The target is a catechol 2,3-dioxygenase-like lactoylglutathione lyase family enzyme from Micromonospora pisi.

Target sequence: MTTRLHHLAITATDLAKSAPGYDAILGVLGYRRHITTDAICTWNGREPEILLYPAEGDDRTPHQHGRPGWQHSAFTVADRATVHAAHEAAVDSGWTVVHPPKEYNYTPGYFAVFVEDLDGVRLEIAHIPATGK

Starting minibinder sequence: QQQESEEELARELEEIRREYKALIRDSAGSISAASQELLDVMFEALYLALVAGNAPLAKAVMKIAKRNGLHAYAYVFARRLQRRLRRFRQQQQ

Predicted complex (target, then binder):
Amino acid sequence: MTTRLHHLAITATDLAKSAPGYDAILGVLGYRRHITTDAICTWNGREPEILLYPAEGDDRTPHQHGRPGWQHSAFTVADRATVHAAHEAAVDSGWTVVHPPKEYNYTPGYFAVFVEDLDGVRLEIAHIPATGK
Amino acid sequence: QQQESEEELARELEEIRREYKALIRDSAGSISAASQELLDVMFEALYLALVAGNAPLAKAVMKIAKRNGLHAYAYVFARRLQRRLRRFRQQQQ
């Protein structure tokens, strides 16, 4: 047994408003919407599973990337076409494109897009080729 | 409808095709000749469906793309075309 992240939970200011964007982007990544209630939306079919909760109380201050806390999460994908597809899904969902699809010098062929949801939660979608492939 | 508008859409389609071929070149692996032929047919079908507003046809093409492991390519093309059609139609006002 290898330790793996089983699920990632995200809080949204407005669950109903945010869930469609996650449908679009996570759908490109191979997820399916699983549970839908007023209290939670979930996506499974991939690991980690993704959970979206509504904000509690009256504070609707967006997530700020530069503050202490979760800085971003990254999903690996099989090809560059999927990085581009996630970018298109983010644009159509009204998400912020922080960095459009491009190569990064981290490893050969590392190709990624960085987006933020409606509350400033940052996701990276990256194609990270294995050695020689 | 306007002859000029149809010619402008045809030019937009050719530009999108060039962008799409660049996408294929940027992929980590090659796409088989059979898959490239299927994508070419799907481009034309998606173009015609989206221009005509034929949602059932567009949906069917996307389903075929998914079954053949080509969903990401078809998705990128469809979203870029829809966005340009929306902007183009707004400019006609």

Every effect described here rests on a model's assessment of a predicted interface, so structures and outcomes alike are computed, not measured.

## Candidate 1

The binder receives isoleucine in place of Asp26, aspartate in place of Ala72 and phenylalanine in place of Tyr75. In helix 1, Asp26 only grazes target Arg80 and His84. In helix 4, Ala72 rests on target Ala81, while Tyr75 lies across target Val28, Ala85, Glu88 and Ala89.

The combination is predicted to be deleterious, and the starting design remains the baseline. The model cannot place this candidate reliably. Putting a charge against nonpolar Ala81 may be costly, but any of the three changes could be responsible.

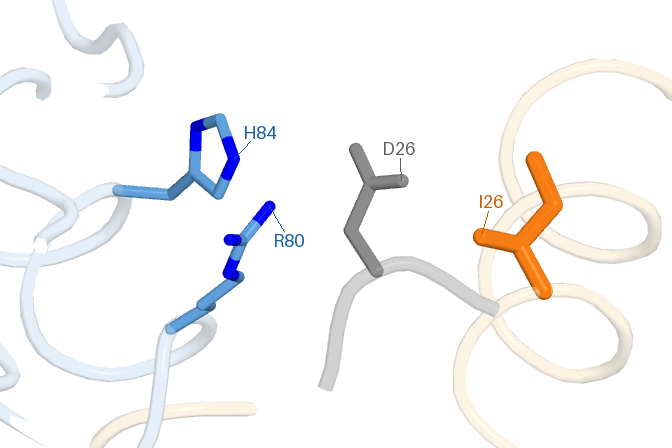
Isoleucine in place of Asp26, overlaid on the baseline pose near target Arg80 and His84, with the old side chain gray, the new one orange and target residues blue. Throughout, dashed lines are the polar contacts of just the one model drawn; the text counts only contacts that most of the models share.

## Candidate 2

This candidate has isoleucine in place of Leu23, tryptophan in place of Tyr73 and lysine in place of Arg79. Leu23, in helix 1, touches target His84. In helix 4, Tyr73 meets target Ala81, and Arg79 lies against target Glu88 while forming a salt bridge with Asp92.

The predicted effect is negative, so the baseline stands. No dependable arrangement of the complex emerges, leaving no new contacts to explain the loss.

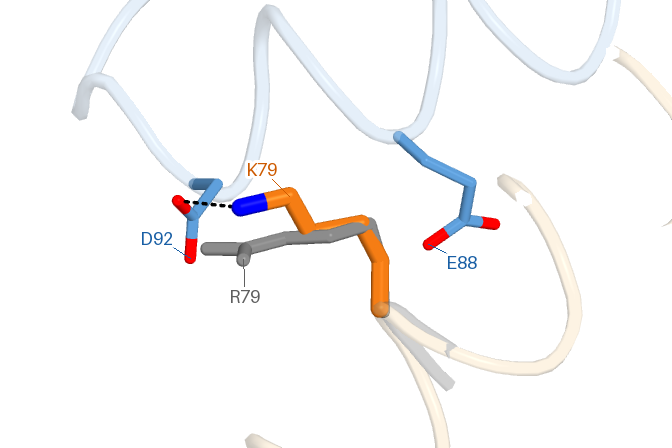
Lysine in place of Arg79, beside target Glu88 and Asp92.

## Candidate 3

The only change is glutamate in place of Asp26, the helix 1 residue that just reaches target Arg80 and His84.

This is predicted to strengthen binding and becomes the baseline. Glu26 settles against target Arg80 and hydrogen-bonds to His84. Glutamate has the same charge as aspartate but an extra methylene group, so the gain probably comes from longer reach.

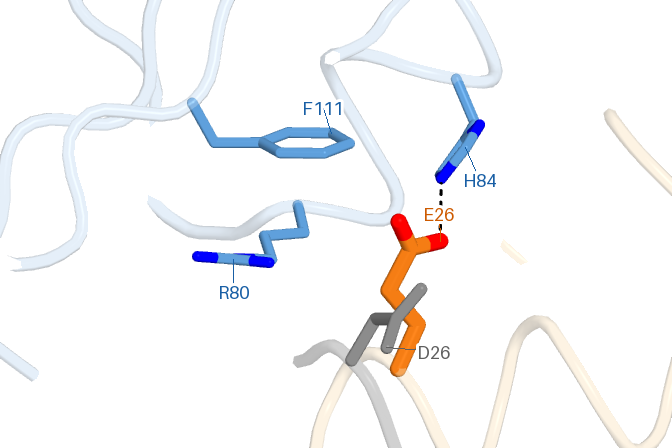
Glutamate in place of Asp26, with target Arg80, His84 and Phe111.

## Candidate 4

Helix 4 takes serine in place of Arg79, which contacts target Glu88 and pairs its charge with Asp92.

By the model, this candidate is more likely to bind, and the serine is carried forward. Ser79 still touches Glu88 and now hydrogen-bonds to Asp92. A short side chain may satisfy that carboxylate with less loss of flexibility, or relieve crowding near binder Arg83, one helical turn away. A salt bridge is not automatically the best contact available.

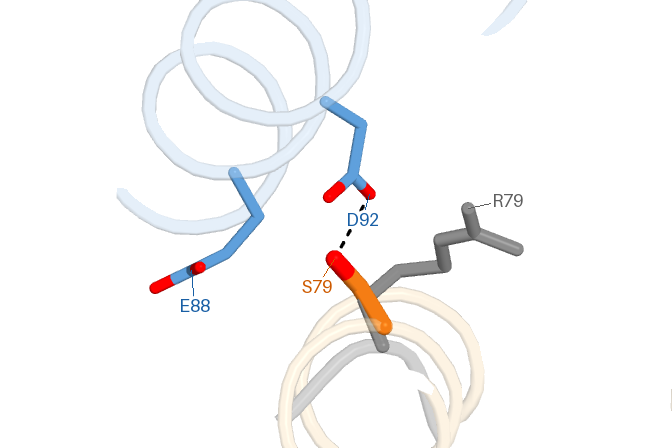
Serine in place of Arg79, next to target Glu88 and Asp92.

## Candidate 5

Three changes fall in helix 4: leucine in place of Val76, asparagine in place of Arg80 and histidine in place of Arg83. Val76 nestles among target His84, Ala85 and Glu88. Both binder arginines form salt bridges with Glu88, and Arg83 also pairs with target Asp92 and touches Val91.

The set is predicted to weaken binding and is dropped. Leu76 contacts target Ala81, His84 and Ala85, Asn80 has no lasting partner, and His83 merely brushes Glu88. Elsewhere, binder Glu26 and Ala72 lose contacts, while binder His71 reaches target Gly27 and Val28, and binder Tyr73 hydrogen-bonds to target Asp79. This suggests that the binder shifts, perhaps because its salt bridges are gone.

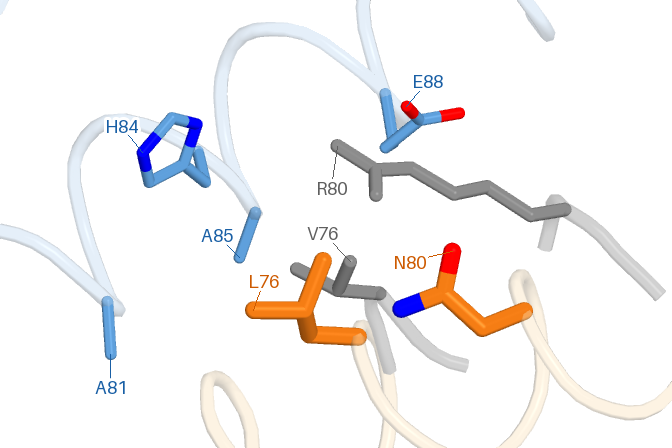
Leucine in place of Val76 and asparagine in place of binder Arg80, with target Ala81, His84, Ala85 and Glu88.

## Candidate 6

Here helix 3 has arginine in place of Asn68, a residue with no consistent target contact.

The change is predicted to be neutral and is not kept. Arg68 finds no partner either, so added positive charge appears to offer little at this position.

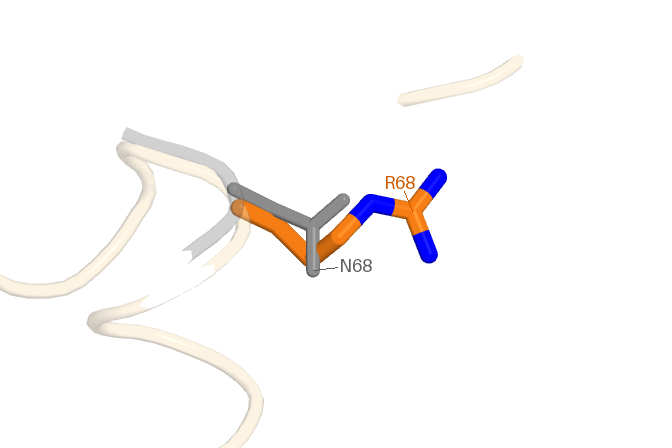
Arginine in place of Asn68, with no target residue close enough to draw.

## Candidate 7

The changes are glutamine in place of Glu26, glycine in place of Ser27 and tyrosine in place of Arg83. In the current baseline, Glu26 makes a salt bridge with target Arg80 and a hydrogen bond to His84. Its neighbor Ser27 has no stable contact, while Arg83 engages target Glu88, Val91 and Asp92.

Together they are predicted to be severely damaging, and the baseline is retained. The binder no longer has a reliable position. Removing charge pairs from both contacting helices is a plausible cause, and glycine can also destabilize a helix, but these effects cannot be separated here.

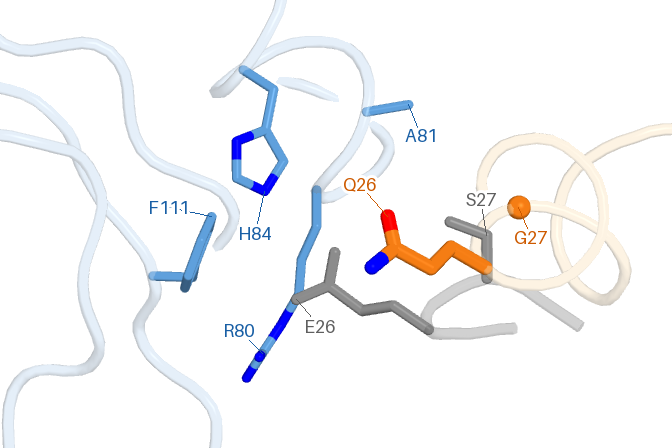
Glutamine in place of Glu26 and glycine in place of Ser27, near target Arg80, Ala81, His84 and Phe111.

## Candidate 8

This candidate carries alanine in place of Phe77, isoleucine in place of Leu81 and arginine in place of Gln82. All three sit in binder helix 4 without steadily touching the target.

The predicted effect is positive, and all three enter the baseline. The new residues also make no lasting contact, and binder Glu26 loses its hydrogen bond to target His84, so the contacts do not explain the gain. A change in how helix 4 sits within the binder is one possibility.

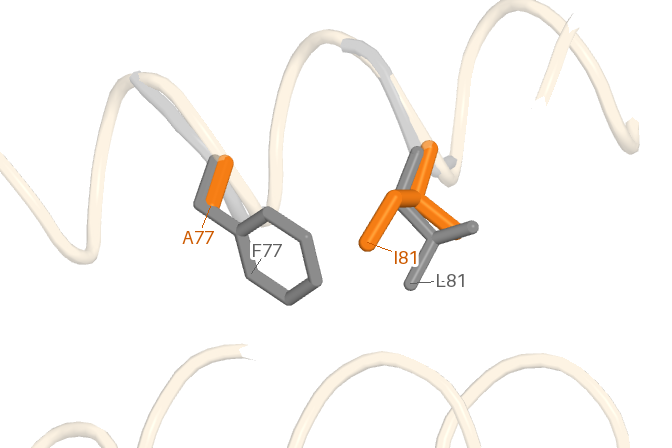
Alanine in place of Phe77 and isoleucine in place of Leu81, with no target residue near enough to show.

## Candidate 9

Helix 1 receives valine in place of Ile16, which has no regular partner on the target.

Predicted binding is essentially unchanged, and the baseline keeps isoleucine. Val16 likewise stays out of the interface, and the binder seems to accommodate a slightly smaller branched side chain.

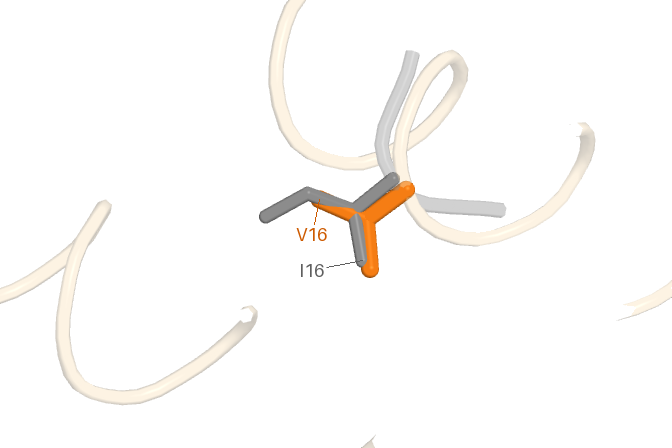
Valine in place of Ile16, with no target residue within drawing range.

## Candidate 10

The single change is phenylalanine in place of Arg83, whose side chain bridges target Glu88 and Asp92 and leans on Val91.

The model finds this candidate far less likely to bind, so it is set aside. No trustworthy complex is predicted. Phenylalanine could in principle cover Val91, but it cannot pair with either carboxylate, which suggests that the polar interactions of Arg83 are central.

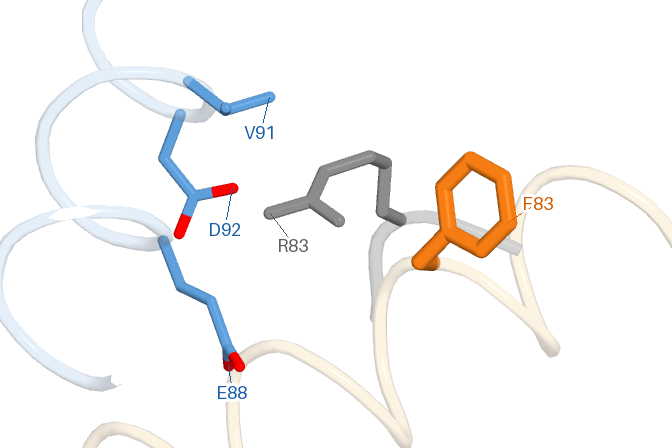
Phenylalanine in place of Arg83, with target Glu88, Val91 and Asp92.

## Candidate 11

The binder takes aspartate in place of Glu12 and isoleucine in place of Leu23 in helix 1, plus glutamate in place of Ala33 in helix 2. Only Leu23 consistently touches the target, at Ala81 and His84.

The trio is predicted to be beneficial and becomes the baseline. Ile23 keeps both contacts, while Asp12 and Glu33 make none. Binder Glu26 regains its hydrogen bond to target His84 but loses its salt bridge with target Arg80, and binder Arg86 loses one with target Asp92. Isoleucine may fit better, yet it was also part of the unfavorable candidate 2, and no single change can take the credit.

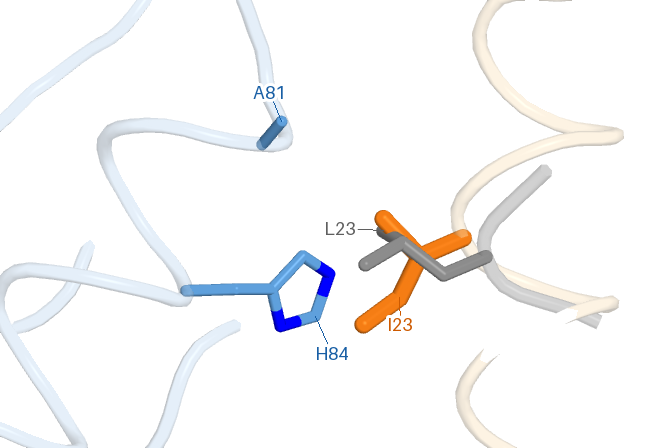
Isoleucine in place of Leu23, beside target Ala81 and His84.

## Candidate 12

Helix 4 has lysine in place of binder Arg80, which lies along target Glu88 and forms a salt bridge with it.

Lysine is predicted to be tolerated, with no clear gain, so arginine stays. Lys80 preserves both interactions, although binder Tyr75 loses touch with Glu88. A positive charge on a long side chain seems to be sufficient here.

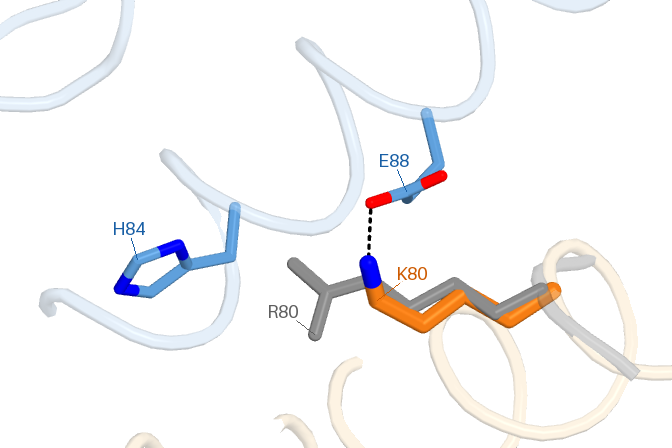
Lysine in place of binder Arg80, near target His84 and Glu88.

## Candidate 13

Lysine in place of binder Arg80 returns, now with threonine in place of Ser5 in helix 1 and glutamate in place of His71 in helix 4. Of the original residues, only Arg80 has a steady partner, target Glu88.

The predicted effect is again neutral, and none of the changes is adopted. Lys80 maintains the salt bridge while Thr5 and Glu71 remain unengaged, which probably explains why so little happens.

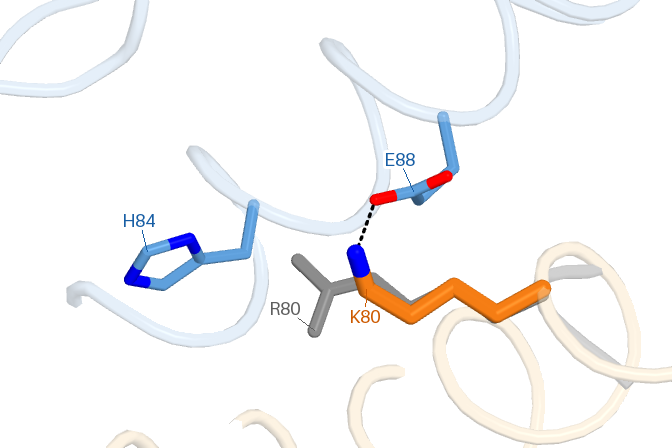
Lysine in place of binder Arg80 in this candidate, with target His84 and Glu88.

## Candidate 14

Helix 4 receives glutamate in place of Ser79, serine in place of Arg80 and lysine in place of Arg83. All three original residues contact target Glu88. Ser79 and Arg83 also engage target Asp92, and Arg83 touches Val91.

This is predicted to weaken binding greatly, and the baseline holds. The model finds no convincing placement. Adding an acid and removing a positive charge opposite two target carboxylates probably creates repulsion, so lysine at position 83 cannot be judged on its own.

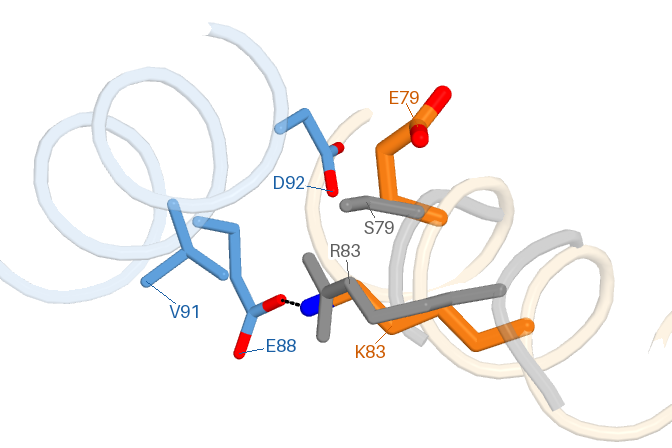
Lysine in place of Arg83 and glutamate in place of Ser79, with target Glu88, Val91 and Asp92.

## Candidate 15

This candidate combines glutamate in place of Tyr73 with tyrosine in place of both binder Arg80 and Arg83. Tyr73 rests on target Ala81, and the arginines supply the salt bridges to target Glu88 and Asp92.

The predicted effect is strongly negative, and nothing is carried forward. The binding geometry becomes uncertain. Tyrosine can donate a hydrogen bond, but that is unlikely to replace charge pairing, and Glu73 may add a penalty of its own.

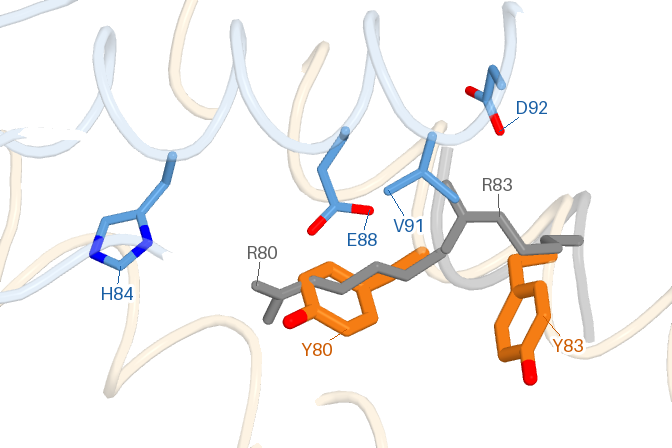
Tyrosine in place of binder Arg83 and Arg80, overlaid on the baseline pose with target His84, Glu88, Val91 and Asp92.

## Candidate 16

The lone change is glutamate in place of binder Arg80, a salt-bridge partner of target Glu88.

It is predicted to be highly deleterious and is discarded. The model cannot settle on a complex, plausibly because Glu80 and Glu88 repel each other. Together with the tolerance for lysine, this points to charge as the important property at this position.

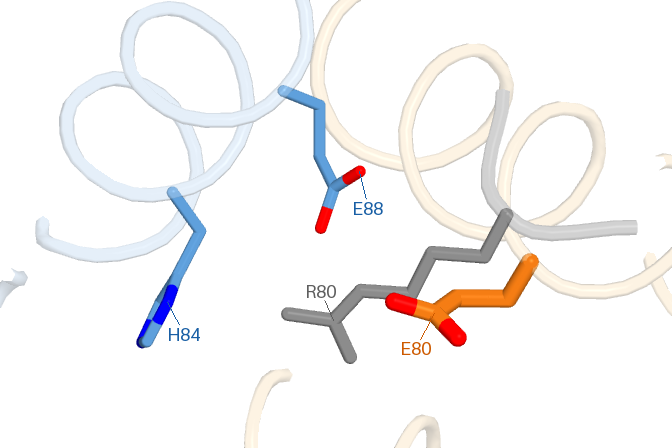
Glutamate in place of binder Arg80, beside target His84 and Glu88.

## Candidate 17

Tyrosine in place of Arg83 now appears alone, at the helix 4 position that contacts target Glu88, Val91 and Asp92.

Binding is predicted to weaken sharply, so the arginine remains. As with phenylalanine, no reliable placement results, and a hydroxyl apparently cannot stand in for the charged guanidinium group. This change alone could account for the losses in candidates 7 and 15, though their other changes need not be harmless.

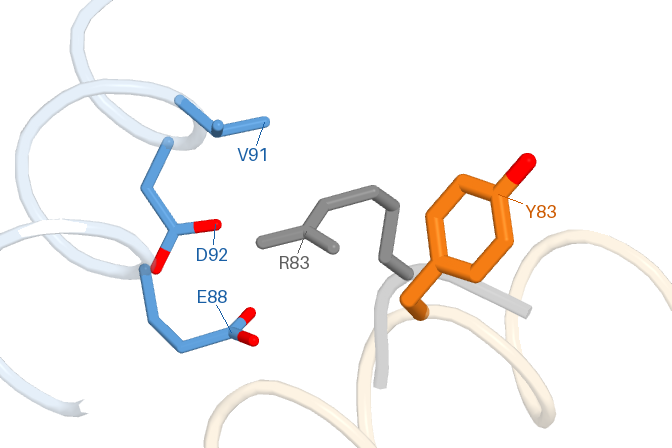
Tyrosine in place of Arg83, near target Glu88, Val91 and Asp92.

## Candidate 18

The binder has valine in place of Glu26, methionine in place of Arg80 and lysine in place of Arg83. Glu26 contacts target Arg80 and His84, while the two binder arginines between them engage target Glu88, Val91 and Asp92.

By the model, this candidate is much less likely to bind, and the baseline is unchanged. Its position on the target is unresolved. Valine and methionine cannot reproduce the polar contacts they displace, which may explain the result whatever Lys83 contributes.

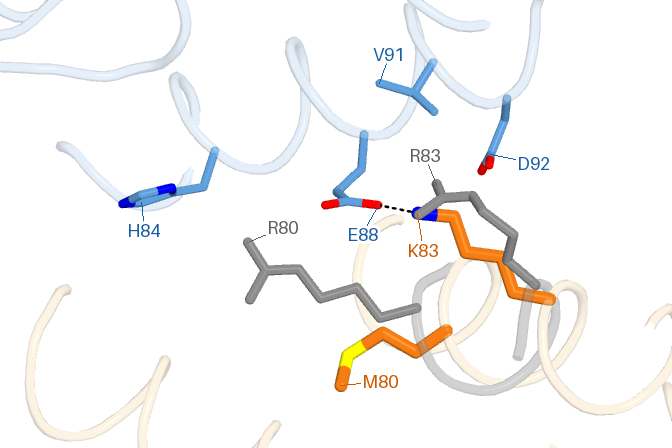
Lysine in place of Arg83 and methionine in place of binder Arg80, with target His84, Glu88, Val91 and Asp92.

## Candidate 19

Helix 3 takes glutamine in place of Arg67, which makes no persistent contact with the target.

The change is predicted to be neutral and is not retained. Gln67 has no partner either, suggesting that an arginine outside the interface can be given up at little cost.

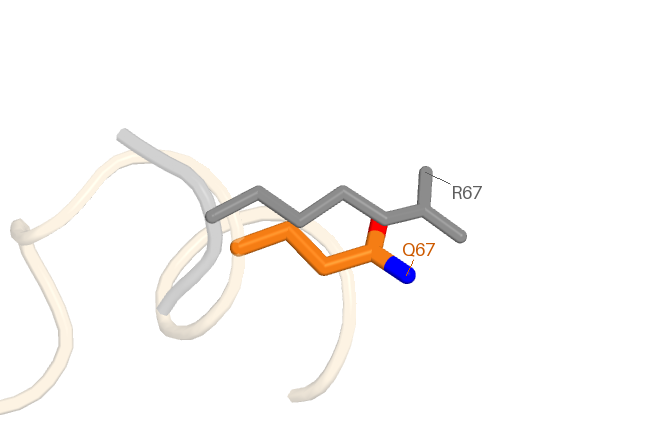
Glutamine in place of Arg67, with no target residue close enough to appear.

## What this target wants from a binder

The best design overall is candidate 11: QQQESEEELARDLEEIRREYKAIIRESAGSISEASQELLDVMFEALYLALVAGNAPLAKAVMKIAKRNGLHAYAYVAASRIRRRLRRFRQQQQ

It accumulates the changes from candidates 3, 4, 8 and 11. Its interface is confidently modelled, and it is predicted to be far more likely to bind than the starting design.

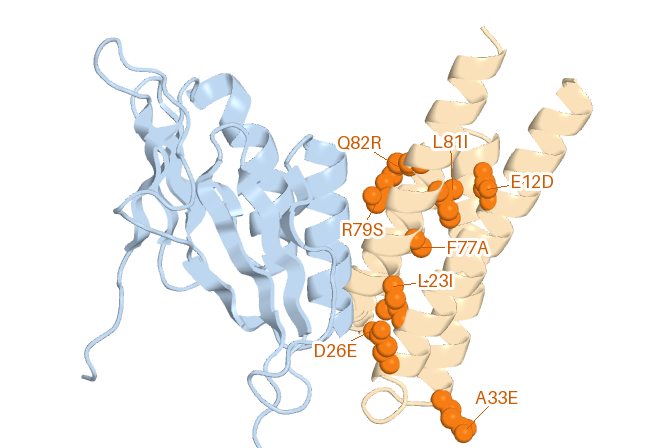
The whole final complex, with the target pale blue, the binder pale orange and side chains that differ from the start as orange spheres.

The predictions favor positive charge facing target Glu88 and Asp92. At binder position 83 they favor arginine, which reaches both acids and touches target Val91. Position 80 accepts arginine or lysine, while position 79 does better with a small, hydrogen-bonding serine than with arginine. At position 26, glutamate is preferred to aspartate, probably because it better reaches target Arg80 and His84.

Between these polar contacts, binder Ile23, Ala72, Tyr73, Tyr75 and Val76 cover the surface around target Val28, Ala81, His84, Ala85 and Ala89. Nonpolar and aromatic side chains appear to suit this patch, although none of these positions is changed alone.

The clearest things to avoid, by the model, are phenylalanine or tyrosine at binder position 83 and an acid at position 80. Every candidate that replaces both of these arginines is also disfavored. Changes outside the interface are mostly predicted to be neutral, but the joint gain at positions 77, 81 and 82 suggests that residues without direct contacts can still matter.